# Shaping a nanobody around a methionine and its neighbours

A methionine, with its flexible, sulfur-bearing side chain, sits on a helix of the polyhydroxyalkanoic acid system protein from Bacteriovoracales. Nearby lie a leucine, a proline and a phenylalanine, with lysines and loops around them. This is the site our nanobody is modelled against. Every structure and outcome here is a computed prediction, untested in the lab.

Target sequence: MDLKVNYKVANNKSEAYQLALKEITPEYVAKFNIPCEISNDESRGIIEATGKGFTLSIQFTDHDAQVSLKLSLMLKPFKGKVLEKIQGKLERTV

Starting nanobody: QVKLQESGGGLVQPGESLTLSCAVSVRISRFSALGWYRQAPGKQREMVASILFDGDTFYLDSVKGRFTVSRDNTKNTVKLQMNSLKPEDTAIYYCNALRITRSSQTAYWGQGTQVTVSS

Here is the predicted structure of the unmutated complex.
């Protein structure tokens, strides 16, 4: 786990997942010019984005969103900046 | 074929400024990140500044406030404005472009330009 974001609006896992799902769209991800596939698992409360050399996983619990970001060696210098962007987006959403 | 060509390096006095430029042979909108690395003798190459596709920037802590990275999508150029130069900024500076596709990650590098700040 690389990042934990406490909820401000959502009261549980299901609400946080639905709020985040509306914001983490293919259109949002396209802004970064990184091809990826977004997979959603509503029953487990997981949003996952996978591309060449990276895996982003957001697990929603009843209390917080837990972020894990795995990067290839070539992308590791960007990890801090990417986590900062994800944190800002989630803080404004859940 | 992607080619990166740096220019603008040289010898300067402490406190002076230099502008590095990188000409890219293809449209720079295809890259996820563009930027500058440097390598001093006996040290590992380090990222100095990067500009992401969405225009957000990253800087090495020791250059924040002194260096500015920018791009011109029309001219296919990336620039590094280096102000308040210090002897510790002496290095070979490399332009770098990163392309991520569905199947690959590729880093492209220029040949480097020497920046020397006299002590």
């Amino acid at each position: 786990m690389d990042l934990k974001v406490n909820y401000k609006v959502a009261n549980n896992k299901s609400e946080a997942y639905q709020l985040a799902l509306k914001e983490i769209t293919p259109e949002y991800v396209a802004k970064f010019n990184i091809p990826c596939e977004i997979s959603n698992d509503e029953s487990r409360g997981i949003i996952e984005a996978t591309g060449k050399g990276f895996t982003l996983s957001i697990q929603f619990t009843d209390h917080d969103a837990q972020v894990s970001l795995k990067l290839s060696l070539m992308l590791k210098p960007f990890k801090g900046k990417v986590l900062e962007k994800i944190q800002g987006k989630l803080e404004r959403t859940v | 074929q992607v080619k990166l060509q740096e220019s603008g390096g040289g010898l300067v006095q402490p406190g002076e400024s230099l502008t590095l430029s990188c000409a890219v042979s293809v449209r720079i909108s295809r890259f996820s990140a563009l930027g500058w690395y440097r390598q001093a003798p006996g040290k590992q190459r380090e990222m100095v500044a990067s500009i992401l596709f969405d225009g957000d920037t990253f800087y090495l802590d020791s250059v924040k406030g002194r260096f500015t990275v920018s791009r011109d999508n029309t001219k296919n150029t990336v620039k590094l404005q280096m102000n308040s130069l210090k002897p510790e900024d002496t290095a070979i500076y490399y332009c770098n472009a990163l392309r991520i596709t569905r199947s690959s990650q590729t880093a492209y590098w220029g040949q480097g330009t020497q920046v020397t700040v006299s002590s």

Numbering is sequential along each chain, without an antibody numbering scheme. Initially, the binder's CDR1 loop hydrogen-bonds to target Asn33, CDR2 covers target Phe32, Phe78, Lys81 and Lys85, and CDR3 lies over target Ile34, Pro35, Met74 and Leu75. A script picks the changes, always in the binder, and each variant is compared with the parent sequence, meaning the best design so far.

## Phe53Arg, Leu98Lys and Arg102Lys

Given these changes, the variant is expected to fall far short of the parent sequence in binding. It has no reliable placement on the target. In the parent, Phe53 rests on target Lys31, Phe32 and Asn33, Leu98 on target Met74, Leu75 and Phe78, and Arg102 on target Pro35. Putting charges in two hydrophobic positions is a plausible cause.

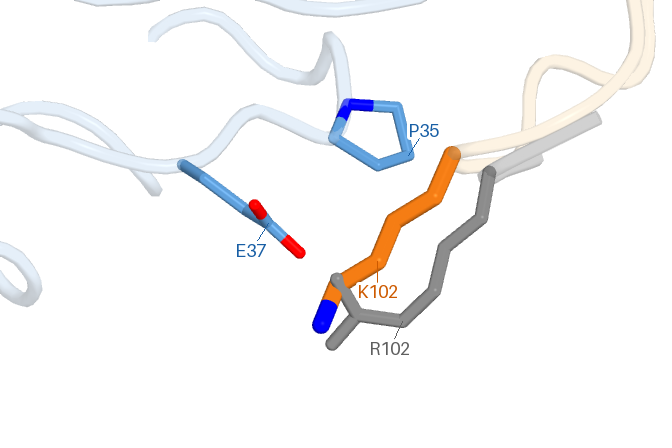
Arg102Lys beside target Pro35 and Glu37, with the old side chain gray, the new one orange and the target's residues blue. Dashes in these pictures mark polar contacts in a single prediction; some don't hold up in repeat predictions, and the text doesn't count them.

## Asp56Ile, Arg102Leu and Gln105Met

Applied to this binder, these changes yield a looser predicted binder. Ile56 still touches target Lys81 and Lys85 but cannot form the aspartate's salt bridges. Leu102 adds target Cys36 to its Pro35 contact, while Met105 reaches target Leu75 and gives up a hydrogen bond to target Ser72. The new greasy contacts apparently fail to repay the losses.

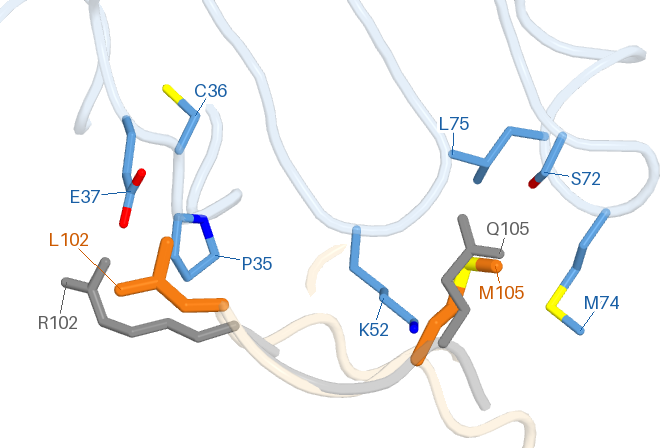
Gln105Met and Arg102Leu with target Pro35, Cys36, Ser72, Met74 and Leu75.

## Leu52Glu, Ile100Asp and Gln105Asn

With this trio on the binder, predicted binding is sharply down, and no dependable pose emerges. Leu52 normally leans on target Phe78, and Ile100 on target Ile34 and Leu75. Carboxylates are probably costly to bury there, and Asn105 has less reach toward target Ser72.

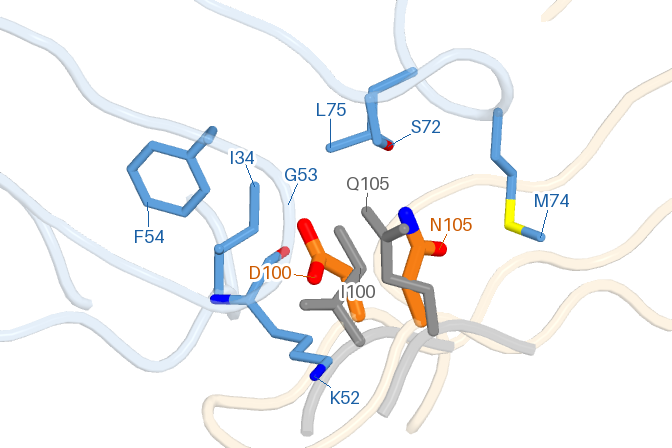
Gln105Asn and Ile100Asp, laid onto the parent's pose, near target Ile34, Ser72 and Leu75.

## Ser32Asn and Phe58Tyr

Predicted affinity after these changes stands above that of the parent sequence. Asn32 keeps the serine's hydrogen bond to the backbone of target Asn33. In CDR2, Tyr58 settles onto target Pro77, which phenylalanine only grazed; aromatic rings pair well with proline. The binder's Met47 and Trp109 also pick up target Met74, though some packing on target Phe78 is lost. Either change could be responsible, and both carry forward.

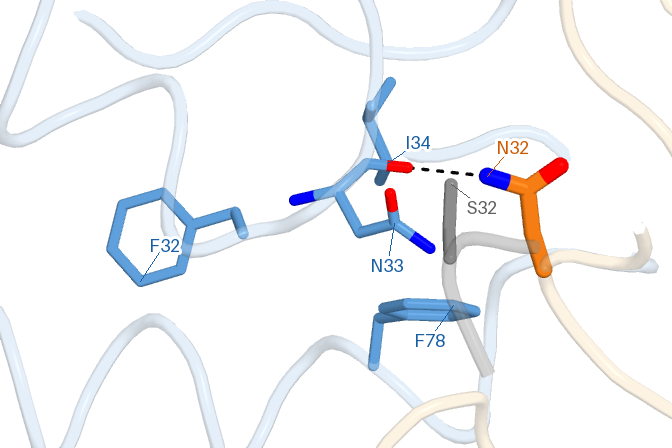
Ser32Asn with target Phe32, Asn33, Ile34 and Phe78.

## Ala33Leu, Asp56Ser and Ser103Glu

Incorporating these changes is predicted to boost affinity. Ala33 hardly reaches target Phe78, whereas Leu33 nestles against both it and target Met74, plausibly filling spare hydrophobic space. Ser56 touches target Lys81 without the old salt bridge, so that bridge looks dispensable. Position 103 only brushes target Lys52, before and after. All three join the parent sequence.

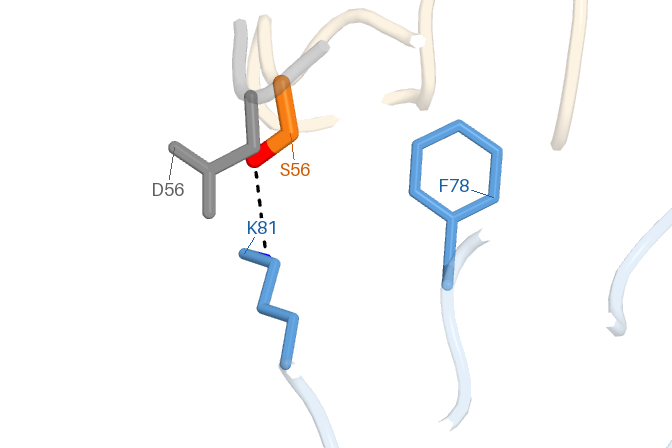
Asp56Ser with target Phe78 and Lys81.

## Asn32Ala, Leu52Ile and Gln105Met

These changes probably leave the binder holding the target less tightly in the model. Ala32 touches target Phe78 but loses the hydrogen bond to target Asn33, and Met105 again trades target Ser72 for Leu75. Ile52 keeps the contact with target Phe78, making the lost hydrogen bonds the likelier explanation.

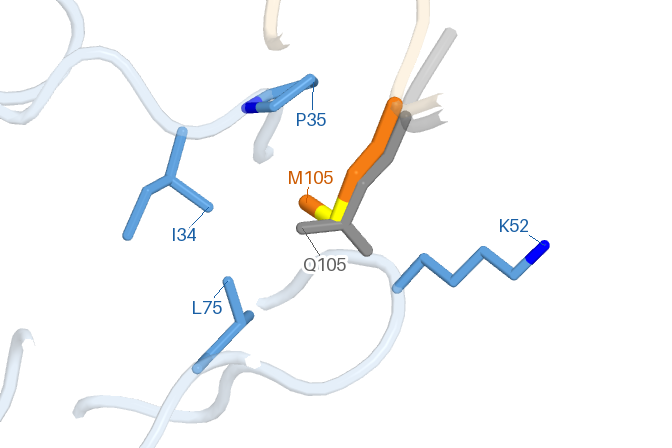
Gln105Met near target Lys52 and Leu75, with the old binder laid onto the new pose.

## Leu52Asn and Leu98Ile

Given this pair, the variant is expected to bind far more weakly than the parent sequence. Polar Asn52 lets go of target Phe78. Ile98, branched closer to the backbone than leucine, keeps target Met74 but loses Leu75. The binder's framework residues Tyr37 and Met47 also leave that methionine, suggesting that the hydrophobic fit loosens as a whole.

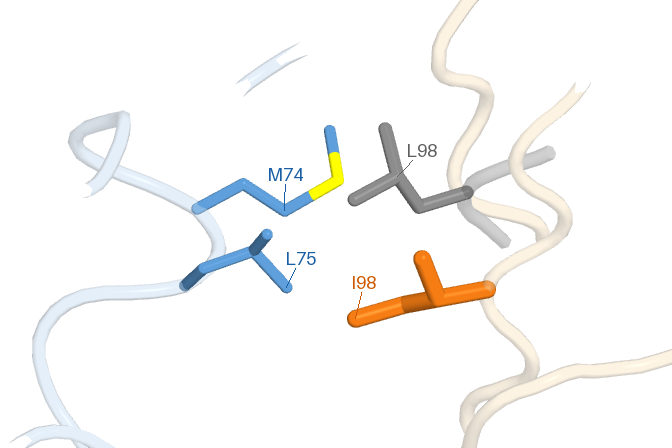
Leu98Ile with target Met74 and Leu75.

## Phe53Thr, Thr101Trp and Glu103Tyr

These substitutions yield a much looser predicted binder, in a shifted pose. Thr53 loses the ring's contacts with target Phe32 and Asn33, and Trp101 finds no lasting partner. Tyr103 reaches target Pro35, but the binder's Asn32 loses its hydrogen bond. Removing the ring may release that edge of the interface, though the added CDR3 bulk could also contribute.

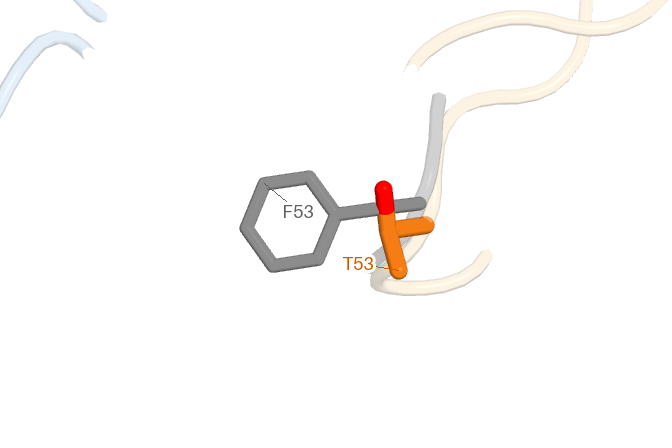
Phe53Thr, with the old binder laid onto the new pose and no target residue close enough to draw.

## Phe53Tyr and Leu98Ser

With these two on the binder, predicted binding drops steeply and the pose becomes uncertain. Serine is too small and polar to cover target Met74 and Leu75 as Leu98 does. Tyr53 merely adds a hydroxyl to the ring beside target Phe32, but this pairing cannot show that it is harmless.

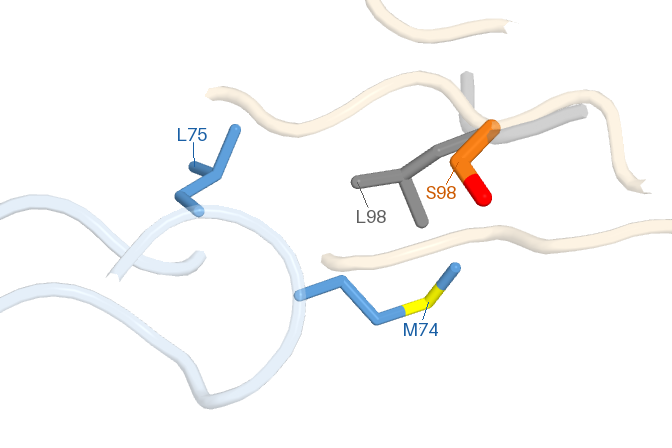
Leu98Ser, laid onto the parent's pose, with target Met74 and Leu75.

## Asn32Asp and Phe53Ile

Modelled affinity after these changes stands far below the parent's. Asp32 loses the hydrogen bond to the backbone of target Asn33, perhaps because aspartate lacks a side-chain donor. Ile53 is hydrophobic yet fails to hold target Phe32 or Asn33, hinting that shape matters too.

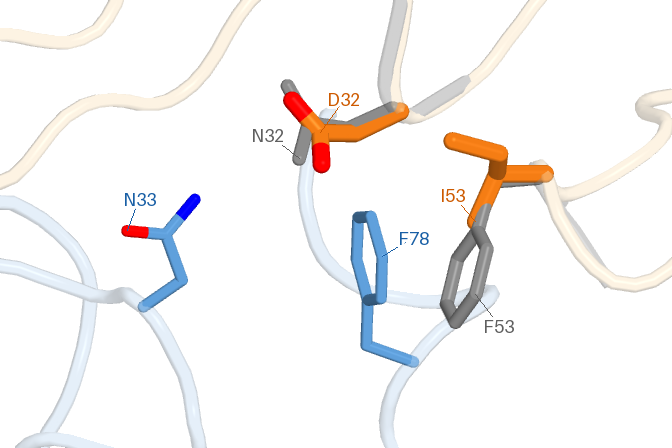
Phe53Ile and Asn32Asp near target Asn33 and Phe78, with the old binder laid onto the new pose.

## Asp54His, Ser104Gln and Gln105Asn

Incorporating these changes is expected to reduce affinity greatly. His54 loses the aspartate's light contact with target Lys85, and Gln104, like serine, only skims target Lys52. Asn105, a carbon shorter than glutamine, no longer hydrogen-bonds to target Ser72. The binder's Phe53 also slips off target Phe32, so the damage may be shared.

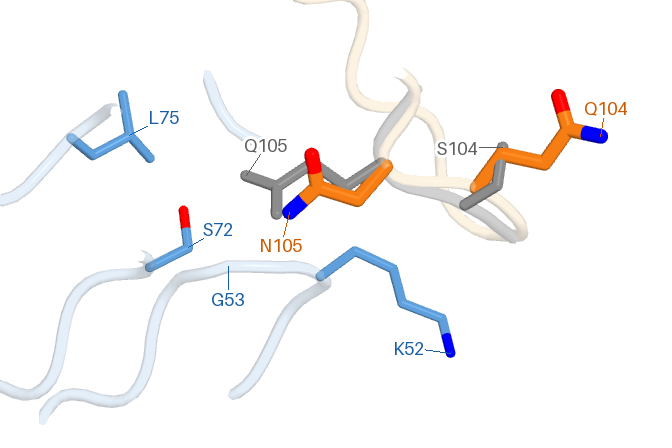
Gln105Asn and Ser104Gln with target Lys52, Gly53, Ser72 and Leu75.

## Leu33Ser, Tyr58Met and Arg102Ala

According to the prediction, these changes leave the binder attached less tightly. Ser33 retains target Phe78 but loses Met74, as do the binder's Tyr37 and Met47. Met58 moves off target Pro77 toward Lys81, while position 102 stays peripheral. Thinner coverage of the methionine and proline is a reasonable explanation.

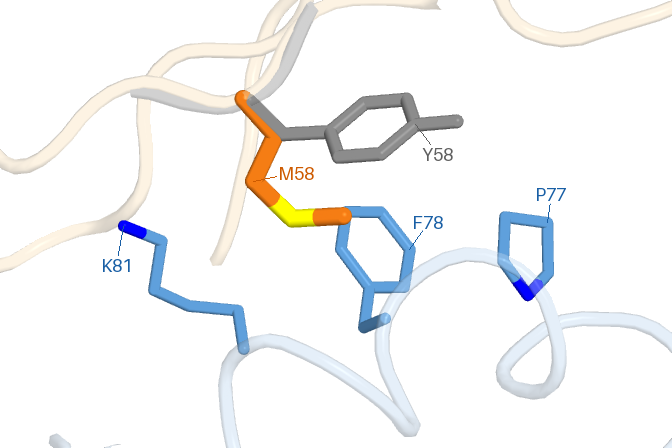
Tyr58Met near target Pro77, Phe78 and Lys81, with the old binder laid onto the new pose.

## Ser56Asn, Tyr58Asp and Arg102Asn

Given these changes, the variant is expected to trail the parent sequence by a wide margin. Asn56 loosens the contact with target Lys81, and Asn102 only grazes target Pro35. Asp58 scarcely meets target Pro77, where tyrosine covered both Pro77 and Phe78. Swapping that broad ring for a small charge seems the likeliest culprit.

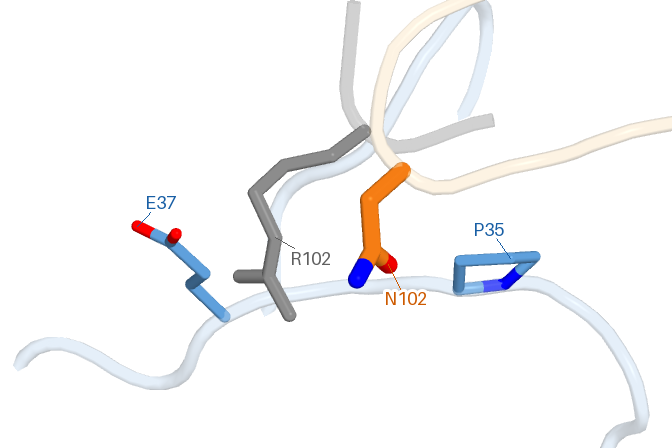
Arg102Asn with target Pro35 and Glu37.

## Ser104Ala, Gln105Glu and Ala107Ile

Applied together, these changes yield a tighter predicted binder. Glu105 has glutamine's length and preserves the hydrogen bond to target Ser72. Ile107 offers target Met74 more hydrophobic surface than alanine, while Ala104 remains at the fringe near target Lys52. The contact partners are unchanged, so they do not settle which change helps. All three carry forward.

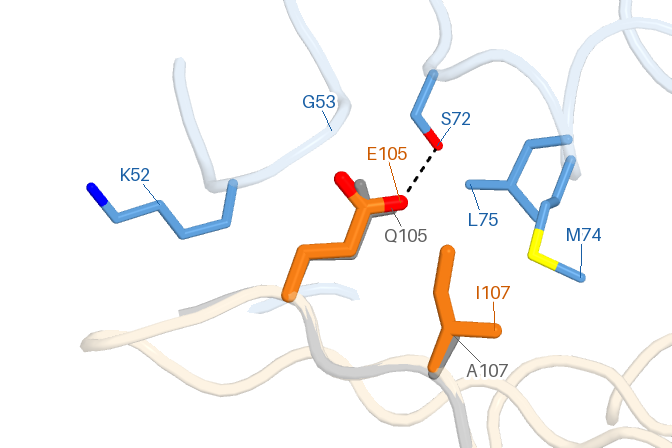
Gln105Glu and Ala107Ile with target Lys52, Ser72, Met74 and Leu75.

## Leu52Met, Arg102Thr and Glu105Leu

With these changes on the binder, predicted binding is down. Met52 spans target Pro77 and Phe78, but Thr102 loosens from target Pro35. Leu105 lies against target Lys52 and Leu75 at the expense of the Ser72 hydrogen bond. The salt bridge from binder Asp54 to target Lys85 also goes. Extra packing again seems a poor substitute for these polar links.

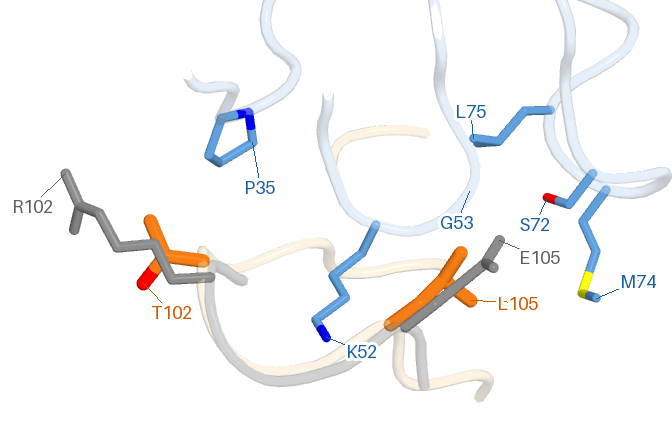
Glu105Leu and Arg102Thr with target Pro35, Lys52, Ser72 and Leu75.

## Phe53Trp, Ile100Ala and Thr101Ile

Predicted affinity after these changes stands far below that of the parent sequence, with no trustworthy pose. Tryptophan may be too large beside target Phe32, and alanine probably cannot replace Ile100 against target Ile34 and Lys52. Thr101 has little contact to lose.

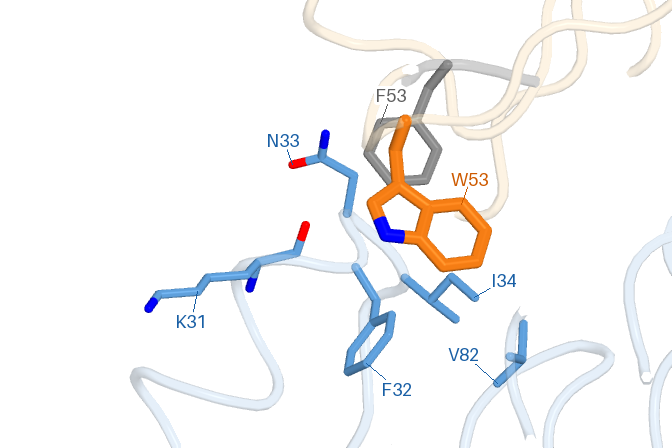
Phe53Trp with target Lys31, Phe32, Asn33 and Ile34.

## The resulting design

The best design combines Ser32Asn, Ala33Leu, Asp56Ser, Phe58Tyr, Ser103Glu, Ser104Ala, Gln105Glu and Ala107Ile. It is predicted to bind far better than the starting nanobody, with moderate confidence in the interface.

Final sequence: QVKLQESGGGLVQPGESLTLSCAVSVRISRFNLLGWYRQAPGKQREMVASILFDGSTYYLDSVKGRFTVSRDNTKNTVKLQMNSLKPEDTAIYYCNALRITREAETIYWGQGTQVTVSS

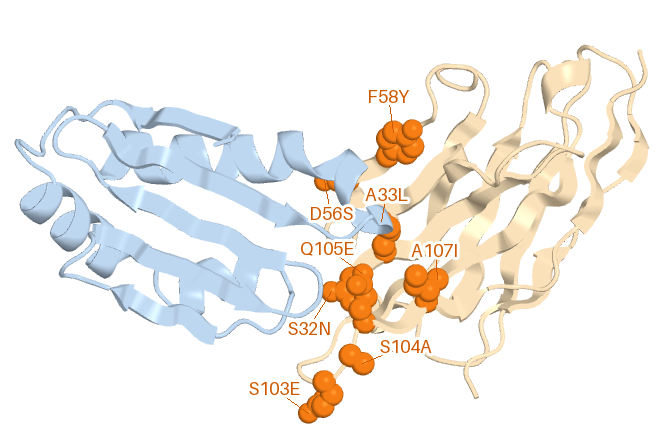
The final complex, with the target pale blue, the binder pale orange and side chains that differ from the start as orange spheres.

## What this target wants

The predictions favor hydrophobic cover over target Met74, Leu75, Pro77 and Phe78, supplied by the binder's Leu33, Leu52, Tyr58, Leu98 and Ile107, with framework Tyr37 and Met47. They also favor keeping Phe53 against target Phe32 and Ile100 against target Ile34.

Around that core, the favored polar partners are a hydrogen-bond donor such as Asn32 for the backbone of target Asn33, glutamate or glutamine at 105 for target Ser72, and Asp54 for target Lys85. A small serine at 56 suffices beside target Lys81.

Every variant was changed at several positions, so these preferences remain inferences. They argue against putting charged or small polar residues in the hydrophobic positions, replacing Phe53, and making position 105 shorter or greasy.